# Minibinder mutants against an Activator of Hsp90 ATPase homologue

The target is the Activator of Hsp90 ATPase homologue 1/2-like C-terminal domain-containing protein from Microbacterium.

Target sequence: MLELTEGALVAATADDVWADFTDAARLAEWFWPPRLESAVTIEPQELGAWRVRSDVAGIGVNATIVAIEPPRALRLGWRWDGEPGVTDVEITFEDAADASTRVIVRQSGFATAGERTSHVEGWVDCLQRLVDRYAA

Starting binder sequence: VRVYPFDKIVRHRGKEYPARARLFVEDDIDPLLIVTFVYNDDDDGDGDNPENLRRMVVVYEVNKRGEINEIFFFLIR

Computed backbone of the complex, before any changes:
């Protein structure tokens, strides 16, 4: 099965980390490197949009929110702009010690192992930026 | 912002690919180099199957020493 699981421990409450994924101004600050000047649109409801676009890099994600349960779970039908393939992304948020949050990303439905590997690298990269938002 | 397009050769997984590059230059900030190429994502397959072609986008920062540091990459269709 072509799927991934990536996670991070974020030194912030689940409500804060939830907002980092569901508030457009917040997501734009960290999901992709700031130099990409991301434009983000989020309609935080079932069937709402979850979009990140960088005209600088010429890339974009145009996802649909399949399920949303604040502040615990967000599930996306994930599609790259201009591409026909859709993958399933599930992001969960669990309380952890010291008022921190464990974020787990699961994504499935990749067509090739190379596609999965590149998404692993992408999630590792963006999750590190999320962690760094709350570092001293 | 000034954008300078050019062609280059990139190496990925031991193979060389023709690529389109765009260099973004702004005053008082390090340039960005954005490289796009197509490769066949066919592990142990026959190769040359057009349904396995993927577009890779790689973003680099170019520092004042001329060093190129990868800051982002994507595999998309």
């Amino acid at each position: 099965m072509l799927e991934l699981t990536e996670g991070a421990l974020v030194a912030a409450t689940a409500d804060d980390v939830w907002a980092d994924f569901t508030d457009a101004a917040r997501l734009a600050e960290w999901f992709w490197p700031p130099r990409l000047e991301s434009a983000v649109t989020i309609e935080p409801q079932e069937l709402g949009a979850w979009r990140v676009r960088s005209d600088v890099a010429g890339i974009g994600v145009n996802a649909t929110i399949v399920a949303i349960e604040p502040p615990r779970a967000l599930r996306l039908g994930w599609r790259w702009d201009g591409e026909p393939g859709v993958t399933d992304v599930e992001i969960t948020f669990e309380d952890a010690a010291d008022a921190s949050t464990r974020v787990i990303v699961r994504q499935s439905g990749f067509a090739t192992a190379g596609e999965r590997t590149s998404h692993v690298e992408g999630w590792v990269d963006c999750l590190q930026r999320l962690v760094d938002r709350y570092a001293a | 912002v000034r954008v300078y397009p050019f062609d280059k050769i990139v190496r990925h997984r031991g193979k060389e690919y023709p690529a389109r590059a765009r260099l973004f230059v702004e005053d008082d900030i390090d340039p960005l180099l954005i490289v796009t190429f197509v490769y066949n994502d066919d592990d142990d397959g026959d190769g040359d199957n057009p349904e396995n072609l993927r577009r890779m986008v790689v973003v680099y920062e170019v520092n004042k020493r001329g060093e190129i540091n990868e800051i982002f990459f994507f595999l998309i269709r």

All structures and binding effects described here are computed rather than measured.

## Leu75→Ala

The binder bearing Leu75→Ala is predicted to outperform the starting design. In the binder's fifth strand, Leu75 lies against target Glu115 and Ser118 and makes a backbone hydrogen bond to Ser118. Alanine only grazes that serine, which binder Phe74 now reaches, while binder Asp41 loses its contacts with target Gly114 and Glu115. The smaller side chain may let the strand settle more comfortably beside the target helix. This mutant becomes the current lead.

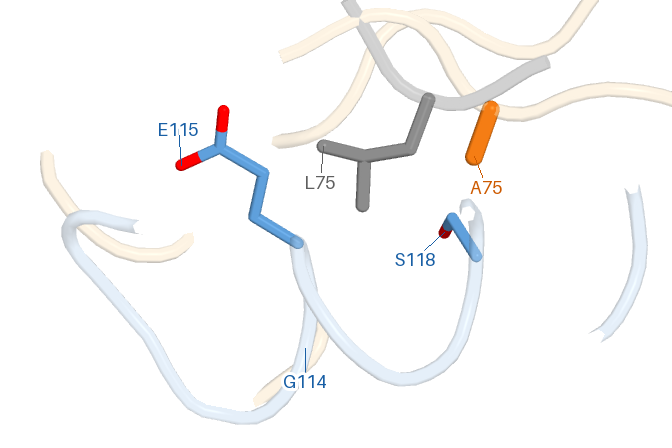
Leu75→Ala beside target Gly114, Glu115 and Ser118, with the old side chain in gray, the new one in orange and target residues in blue. Throughout, dashed lines are the polar contacts of just the one model drawn; some don't hold up in repeat predictions, and the text doesn't count them.

## Arg22→Ile + Leu32→Val

For Arg22→Ile + Leu32→Val, the predicted outcome is a large loss of affinity. In the current lead, Arg22 in the second strand hydrogen-bonds to the backbone of target Val56, and Leu32 in the third rests against target Arg35. Isoleucine's side chain cannot donate that bond, and valine has less reach than leucine. The mutant cannot be placed reliably on the target, so its contacts are unknown, and either mutation or both could be responsible. Neither is kept.

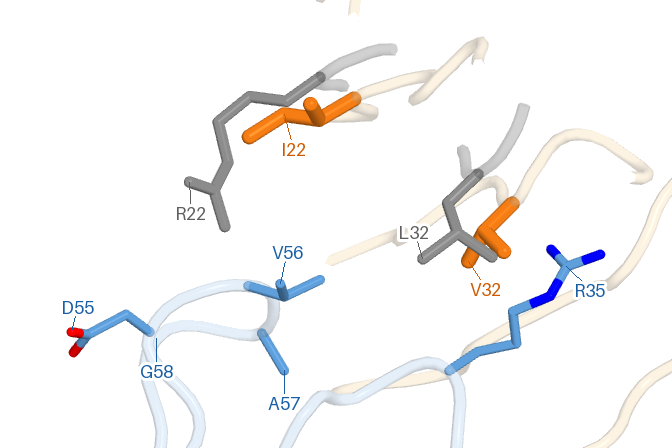
Arg22→Ile + Leu32→Val with target Arg35 and the stretch from Asp55 to Gly58.

## Ile34→Val + Phe74→Val

What Ile34→Val + Phe74→Val does to modelled binding is strengthen it. In the binder's third strand, residue 34 keeps its contact with target Ala57 and gives up Val56. In the fifth, Phe74 touches target Trp80, Ser118, His119 and Gly122, whereas valine meets Ile59 and Trp80. Binder Glu26 also no longer sits close to the like charge of target Glu37.

Valine suits a strand and may fit this nonpolar patch better than a bulky ring, but the effects of the two mutations cannot be separated. Both join the current lead.

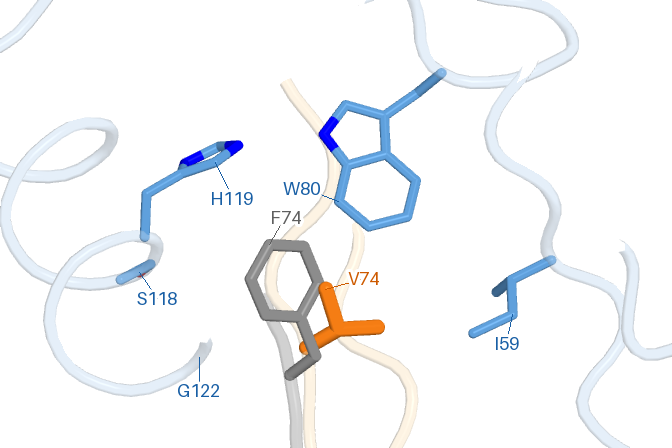
Phe74→Val among target Ile59, Trp80, Ser118, His119 and Gly122.

## Glu61→Tyr

On this prediction, Glu61→Tyr would make binding much weaker. Glu61, in the binder's fourth strand, forms a salt bridge with target Arg35. Tyrosine instead hydrogen-bonds to target Asp125 and Arg129. Elsewhere, binder Ile71 leaves target Arg35, binder Ile76 leaves target Glu83, and binder Arg55 gains a hydrogen bond to the backbone of target Gly58. These scattered changes suggest a shifted binder whose new bonds do not repay the lost charge pair. Glu61 stays.

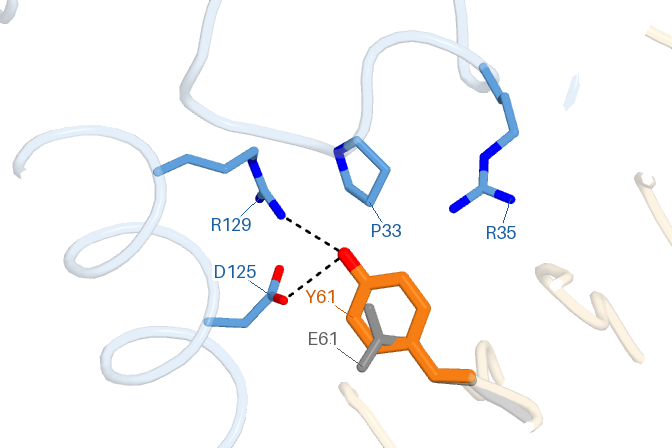
Glu61→Tyr with target Pro33, Arg35, Asp125 and Arg129, the old binder overlaid on the new pose.

## Phe24→Tyr

With Phe24→Tyr, the binder's predicted hold on the target is essentially unchanged. Both rings lean on target Val56 from the binder's second strand, and tyrosine adds a hydrogen bond to that residue's backbone. Polar groups must give up bonds to water in order to pair, which may cancel the benefit here. The current lead keeps Phe24.

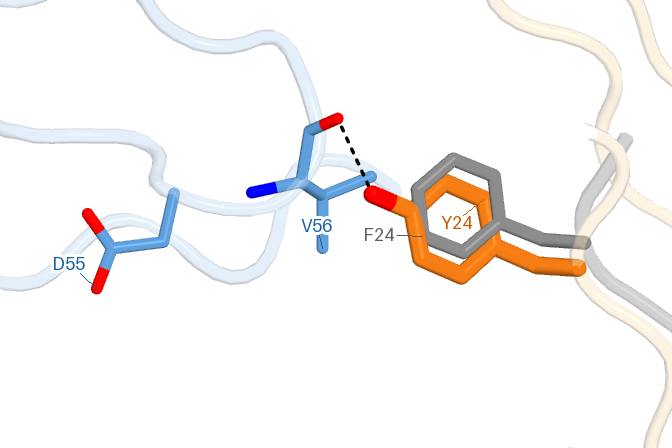
Phe24→Tyr next to target Asp55 and Val56.

## Phe24→Val

The binder bearing Phe24→Val is predicted to underperform the current lead. Valine loses the contact with target Val56 and finds no lasting replacement, while binder Glu26 comes close to the negative charge of target Glu37. Since phenylalanine and tyrosine fare alike, this position seems to need a side chain long enough to reach target Val56. The mutation is dropped.

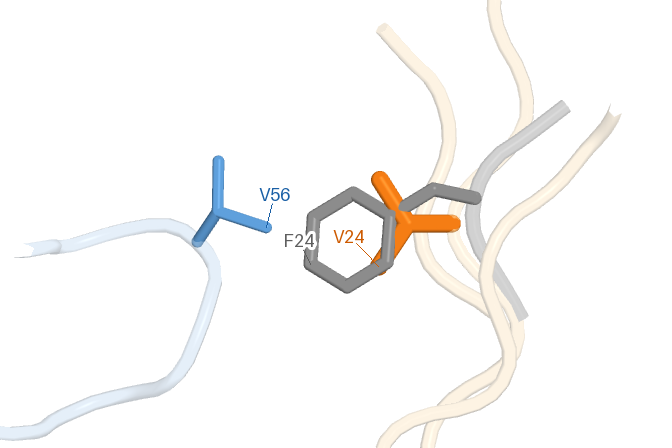
Phe24→Val with target Val56.

## Arg54→Met

For Arg54→Met, the computed outcome is a gain of affinity. Arg54, in the binder's fourth strand, hydrogen-bonds to target Thr112 and lies against Glu115; methionine keeps only the latter contact. Binder Ala75 gains a backbone hydrogen bond to target Ser118, binder Arg77 trades target Glu83 for Glu115, and binder Ile76 loses touch with target Ile59 and Glu83.

A flexible, uncharged side chain may let the neighboring strand sit better, although these mixed changes offer no clear explanation. Met54 is carried forward.

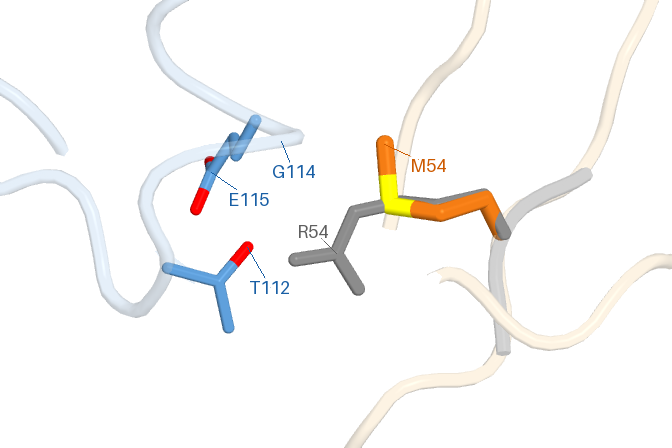
Arg54→Met near target Thr112, Gly114 and Glu115.

## Val1→Arg

The expected effect of Val1→Arg is to strengthen binding. Valine at the binder's amino terminus has no consistent contact with the target, whereas arginine reaches target Glu37 and forms a salt bridge. Binder Ile76 also regains target Glu83. The likely benefit is that a long, positive side chain gives an idle position a partner on an acidic loop residue. Arg1 enters the current lead.

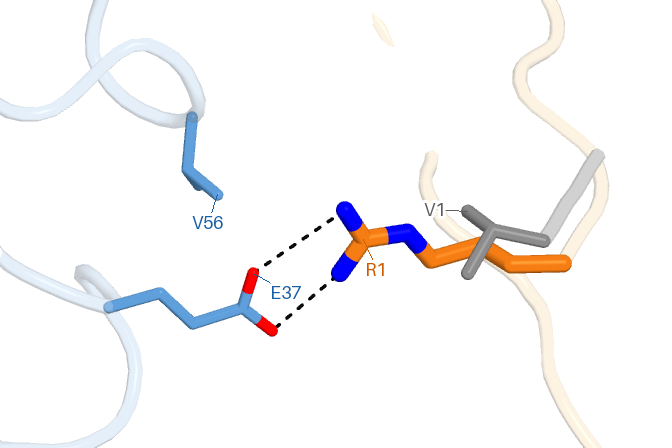
Val1→Arg with target Glu37 and Val56.

## Ile29→Glu + Asn69→Ser

On this prediction, Ile29→Glu + Asn69→Ser would make little difference to binding. Ile29 rests on target Arg35 from a binder loop, and glutamate preserves that contact while adding a salt bridge. Binder residue 69, in the fifth strand, has no stable target partner in either form. Target Arg35 already pairs with binder Glu61, so a second acid may have little to add. Neither mutation is adopted.

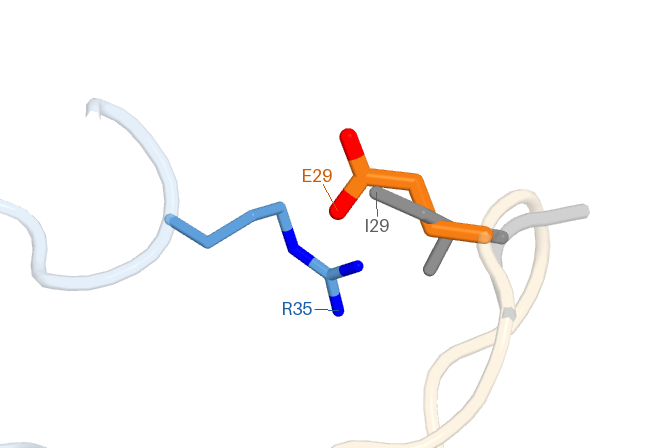
Ile29→Glu beside target Arg35.

## Asp41→His

With Asp41→His, the binder's modelled grip stays about the same. Aspartate in this binder loop only brushes target Gly114. Histidine sits more fully against it, and binder Met54 now touches it too. Glycine offers no side chain to pack around, so these contacts may be too shallow to matter. The current lead retains Asp41.

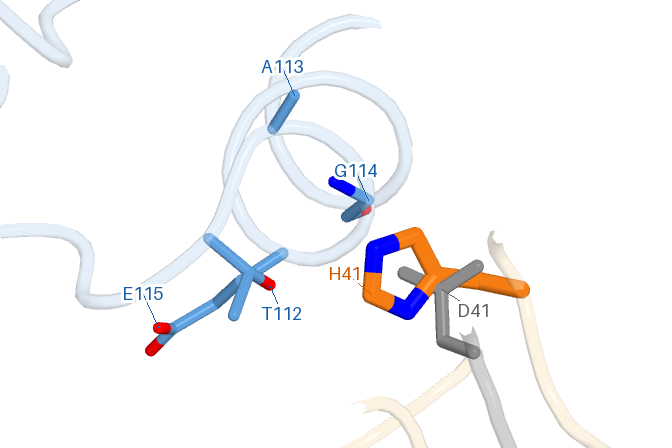
Asp41→His alongside target Thr112, Ala113, Gly114 and Glu115.

## Ile68→Leu

The binder bearing Ile68→Leu is predicted to perform like the current lead. Neither side chain makes a persistent target contact from this position in the fifth strand. Binder Ile76 loses its contact with target Glu83, at no apparent cost. A neutral result is plausible for an exchange of similar nonpolar residues away from the target. Ile68 remains.

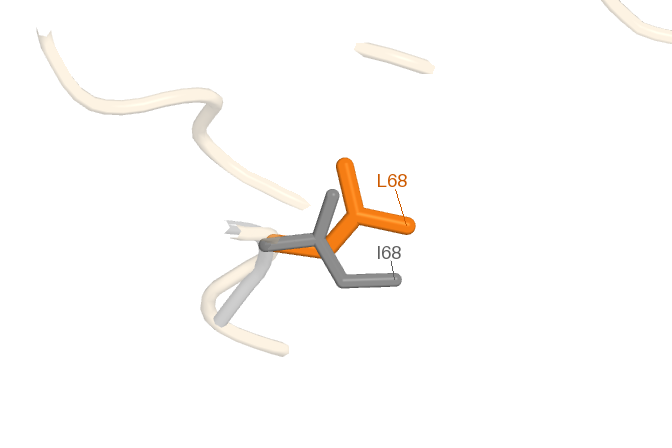
Ile68→Leu, with no target residue near enough to be shown.

## Phe72→Trp

For Phe72→Trp, the predicted outcome is no appreciable change in affinity. Phe72, in the binder's fifth strand, nestles against a hydrophobic cluster of target Trp32, Pro33, Leu36 and Ile59. Tryptophan meets the same residues, while binder Val57 loses contact with target Ile59. The site appears to accommodate a larger ring without rewarding it, and Phe72 stays.

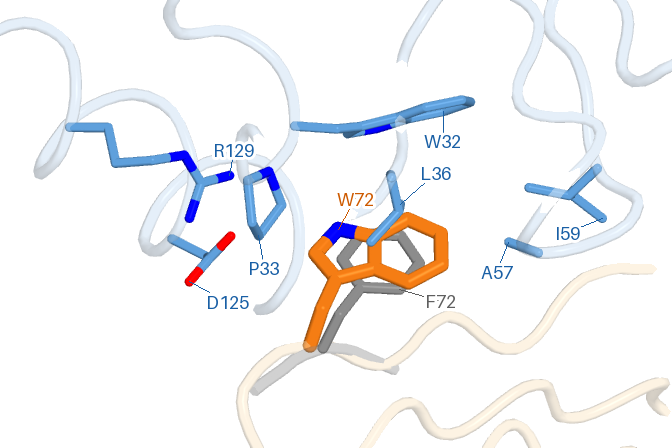
Phe72→Trp among target residues including Trp32, Pro33, Leu36 and Ile59.

## Arg55→Ala + Arg77→Met

What Arg55→Ala + Arg77→Met does to predicted binding is weaken it greatly. Arg55, in the binder's fourth strand, forms a salt bridge with target Glu83, and alanine has no lasting contact. At the binder's carboxyl terminus, Arg77 lies against target Thr112 and Glu115, whereas methionine merely skims Glu83 and Glu115. Binder Ile76 loses target Glu83 as well.

A new salt bridge from binder Arg13 to target Glu121 and a contact from binder Met54 to target Gly114 do not compensate. Removing positive charge beside an acidic surface is the probable cause, though each mutation's share is unknown. Both arginines are retained.

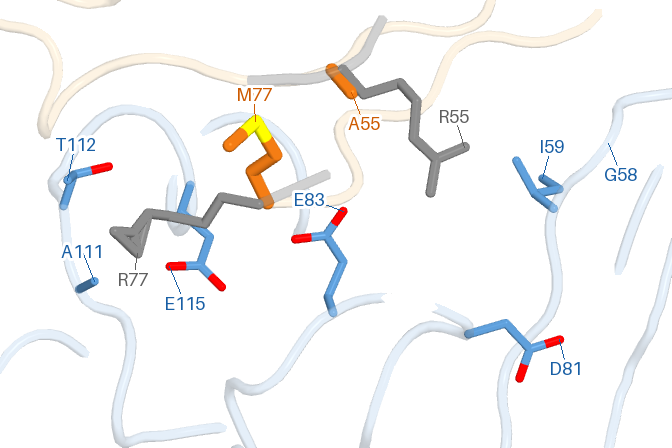
Arg55→Ala + Arg77→Met with target residues including Asp81, Glu83, Thr112 and Glu115.

## Phe72→Leu

On this prediction, Phe72→Leu would make binding weaker. Leucine still touches target Trp32, Pro33 and Leu36, but no longer reaches Ile59. Hydrophobic character alone seems insufficient, perhaps because a broad ring is needed to span the cluster. The current lead is unchanged.

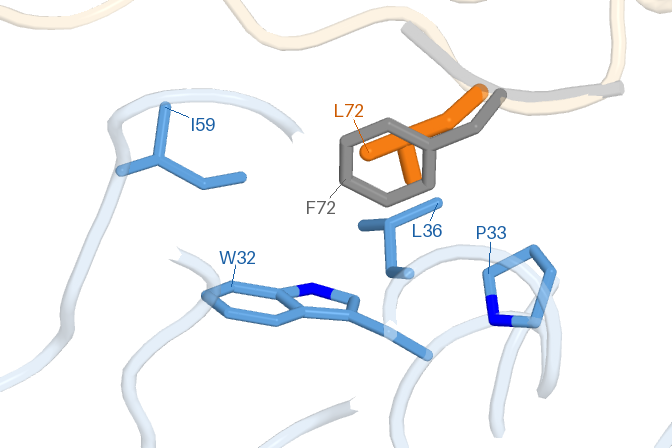
Phe72→Leu with target Trp32, Pro33, Leu36 and Ile59.

## Phe72→Ile

With Phe72→Ile, the binder's computed hold on the target loosens. Like leucine, isoleucine keeps target Trp32, Pro33 and Leu36 and misses Ile59. Branching near the backbone generally suits a strand, but apparently cannot replace the ring's reach. The mutant is set aside.

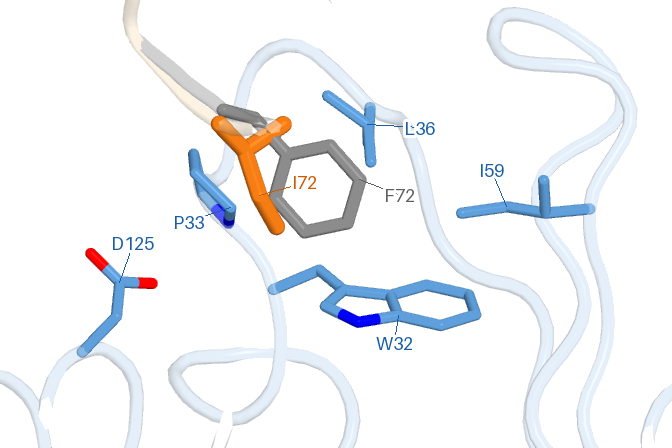
Phe72→Ile near target Trp32, Pro33, Leu36, Ile59 and Asp125.

## Phe72→Val

The binder bearing Phe72→Val is expected to underperform the current lead. Valine retains only target Pro33 and Leu36, losing both Trp32 and Ile59. Binder Ile71 also parts from target Arg35, while binder Asp41 gains a hydrogen bond to target Thr112. Incomplete coverage of the cluster is again the likely cost, as only the aromatic residues tried here span it. Phe72 is kept.

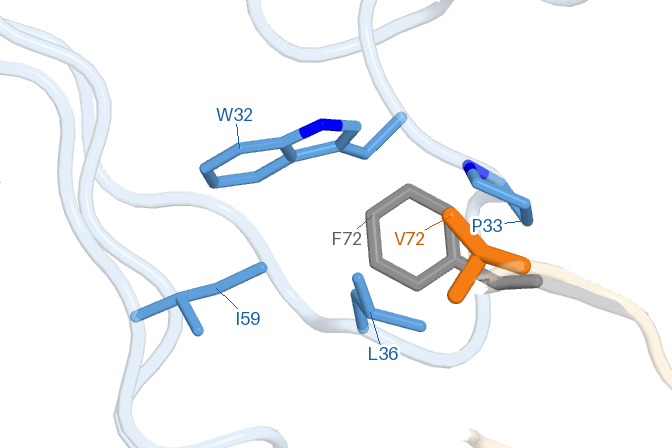
Phe72→Val with target Trp32, Pro33, Leu36 and Ile59.

## The resulting design

The best design overall carries Val1→Arg + Ile34→Val + Arg54→Met + Phe74→Val + Leu75→Ala. It is predicted to bind far better than the starting design, and its interface is modelled with confidence.

Final binder sequence: RRVYPFDKIVRHRGKEYPARARLFVEDDIDPLLVVTFVYNDDDDGDGDNPENLMRMVVVYEVNKRGEINEIFFVAIR

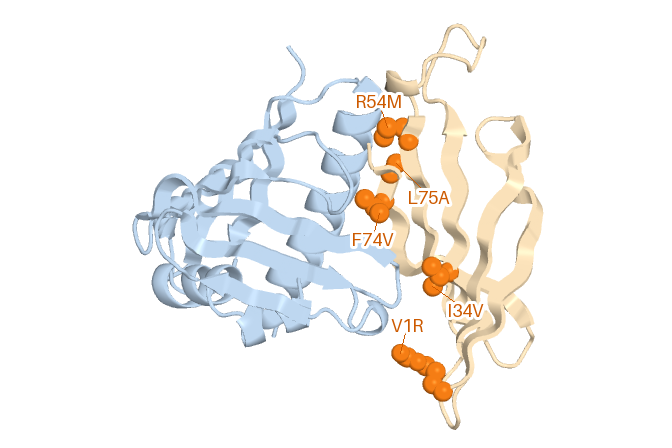
The whole final complex, with the target in pale blue, the binder in pale orange and side chains that differ from the start as orange spheres.

## What this target wants from a binder

The predictions favor a fifth strand whose side chains are sized to their sites. Binder position 72 does best with an aromatic ring spanning target Trp32, Pro33, Leu36 and Ile59. Binder Val74 and Ile76 cover target Ile59 and Trp80, and alanine is preferred to leucine at 75, where the backbone bonds to target Ser118. Elsewhere, a ring at binder position 24 reaches target Val56, and binder Val34 meets target Ala57. The valines at 34 and 74 are supported only as a pair.

Around these contacts, the predictions favor complementary charges: binder Glu61 with target Arg35, binder Arg1 with target Glu37, and binder Arg55 and Arg77 near target Glu83 and Glu115. Positive charge is not preferred everywhere, since methionine outranks arginine at binder position 54, despite having no steady contact in the final model.

The changes to avoid, on these predictions, are smaller aliphatic residues at binder positions 24 and 72, tyrosine in place of Glu61, and the paired replacements of Arg22 and Leu32 or of Arg55 and Arg77. An extra contact is no guarantee of improvement: an added hydrogen bond at 24, a salt bridge at 29 and closer packing at 41 all come with about the same predicted binding.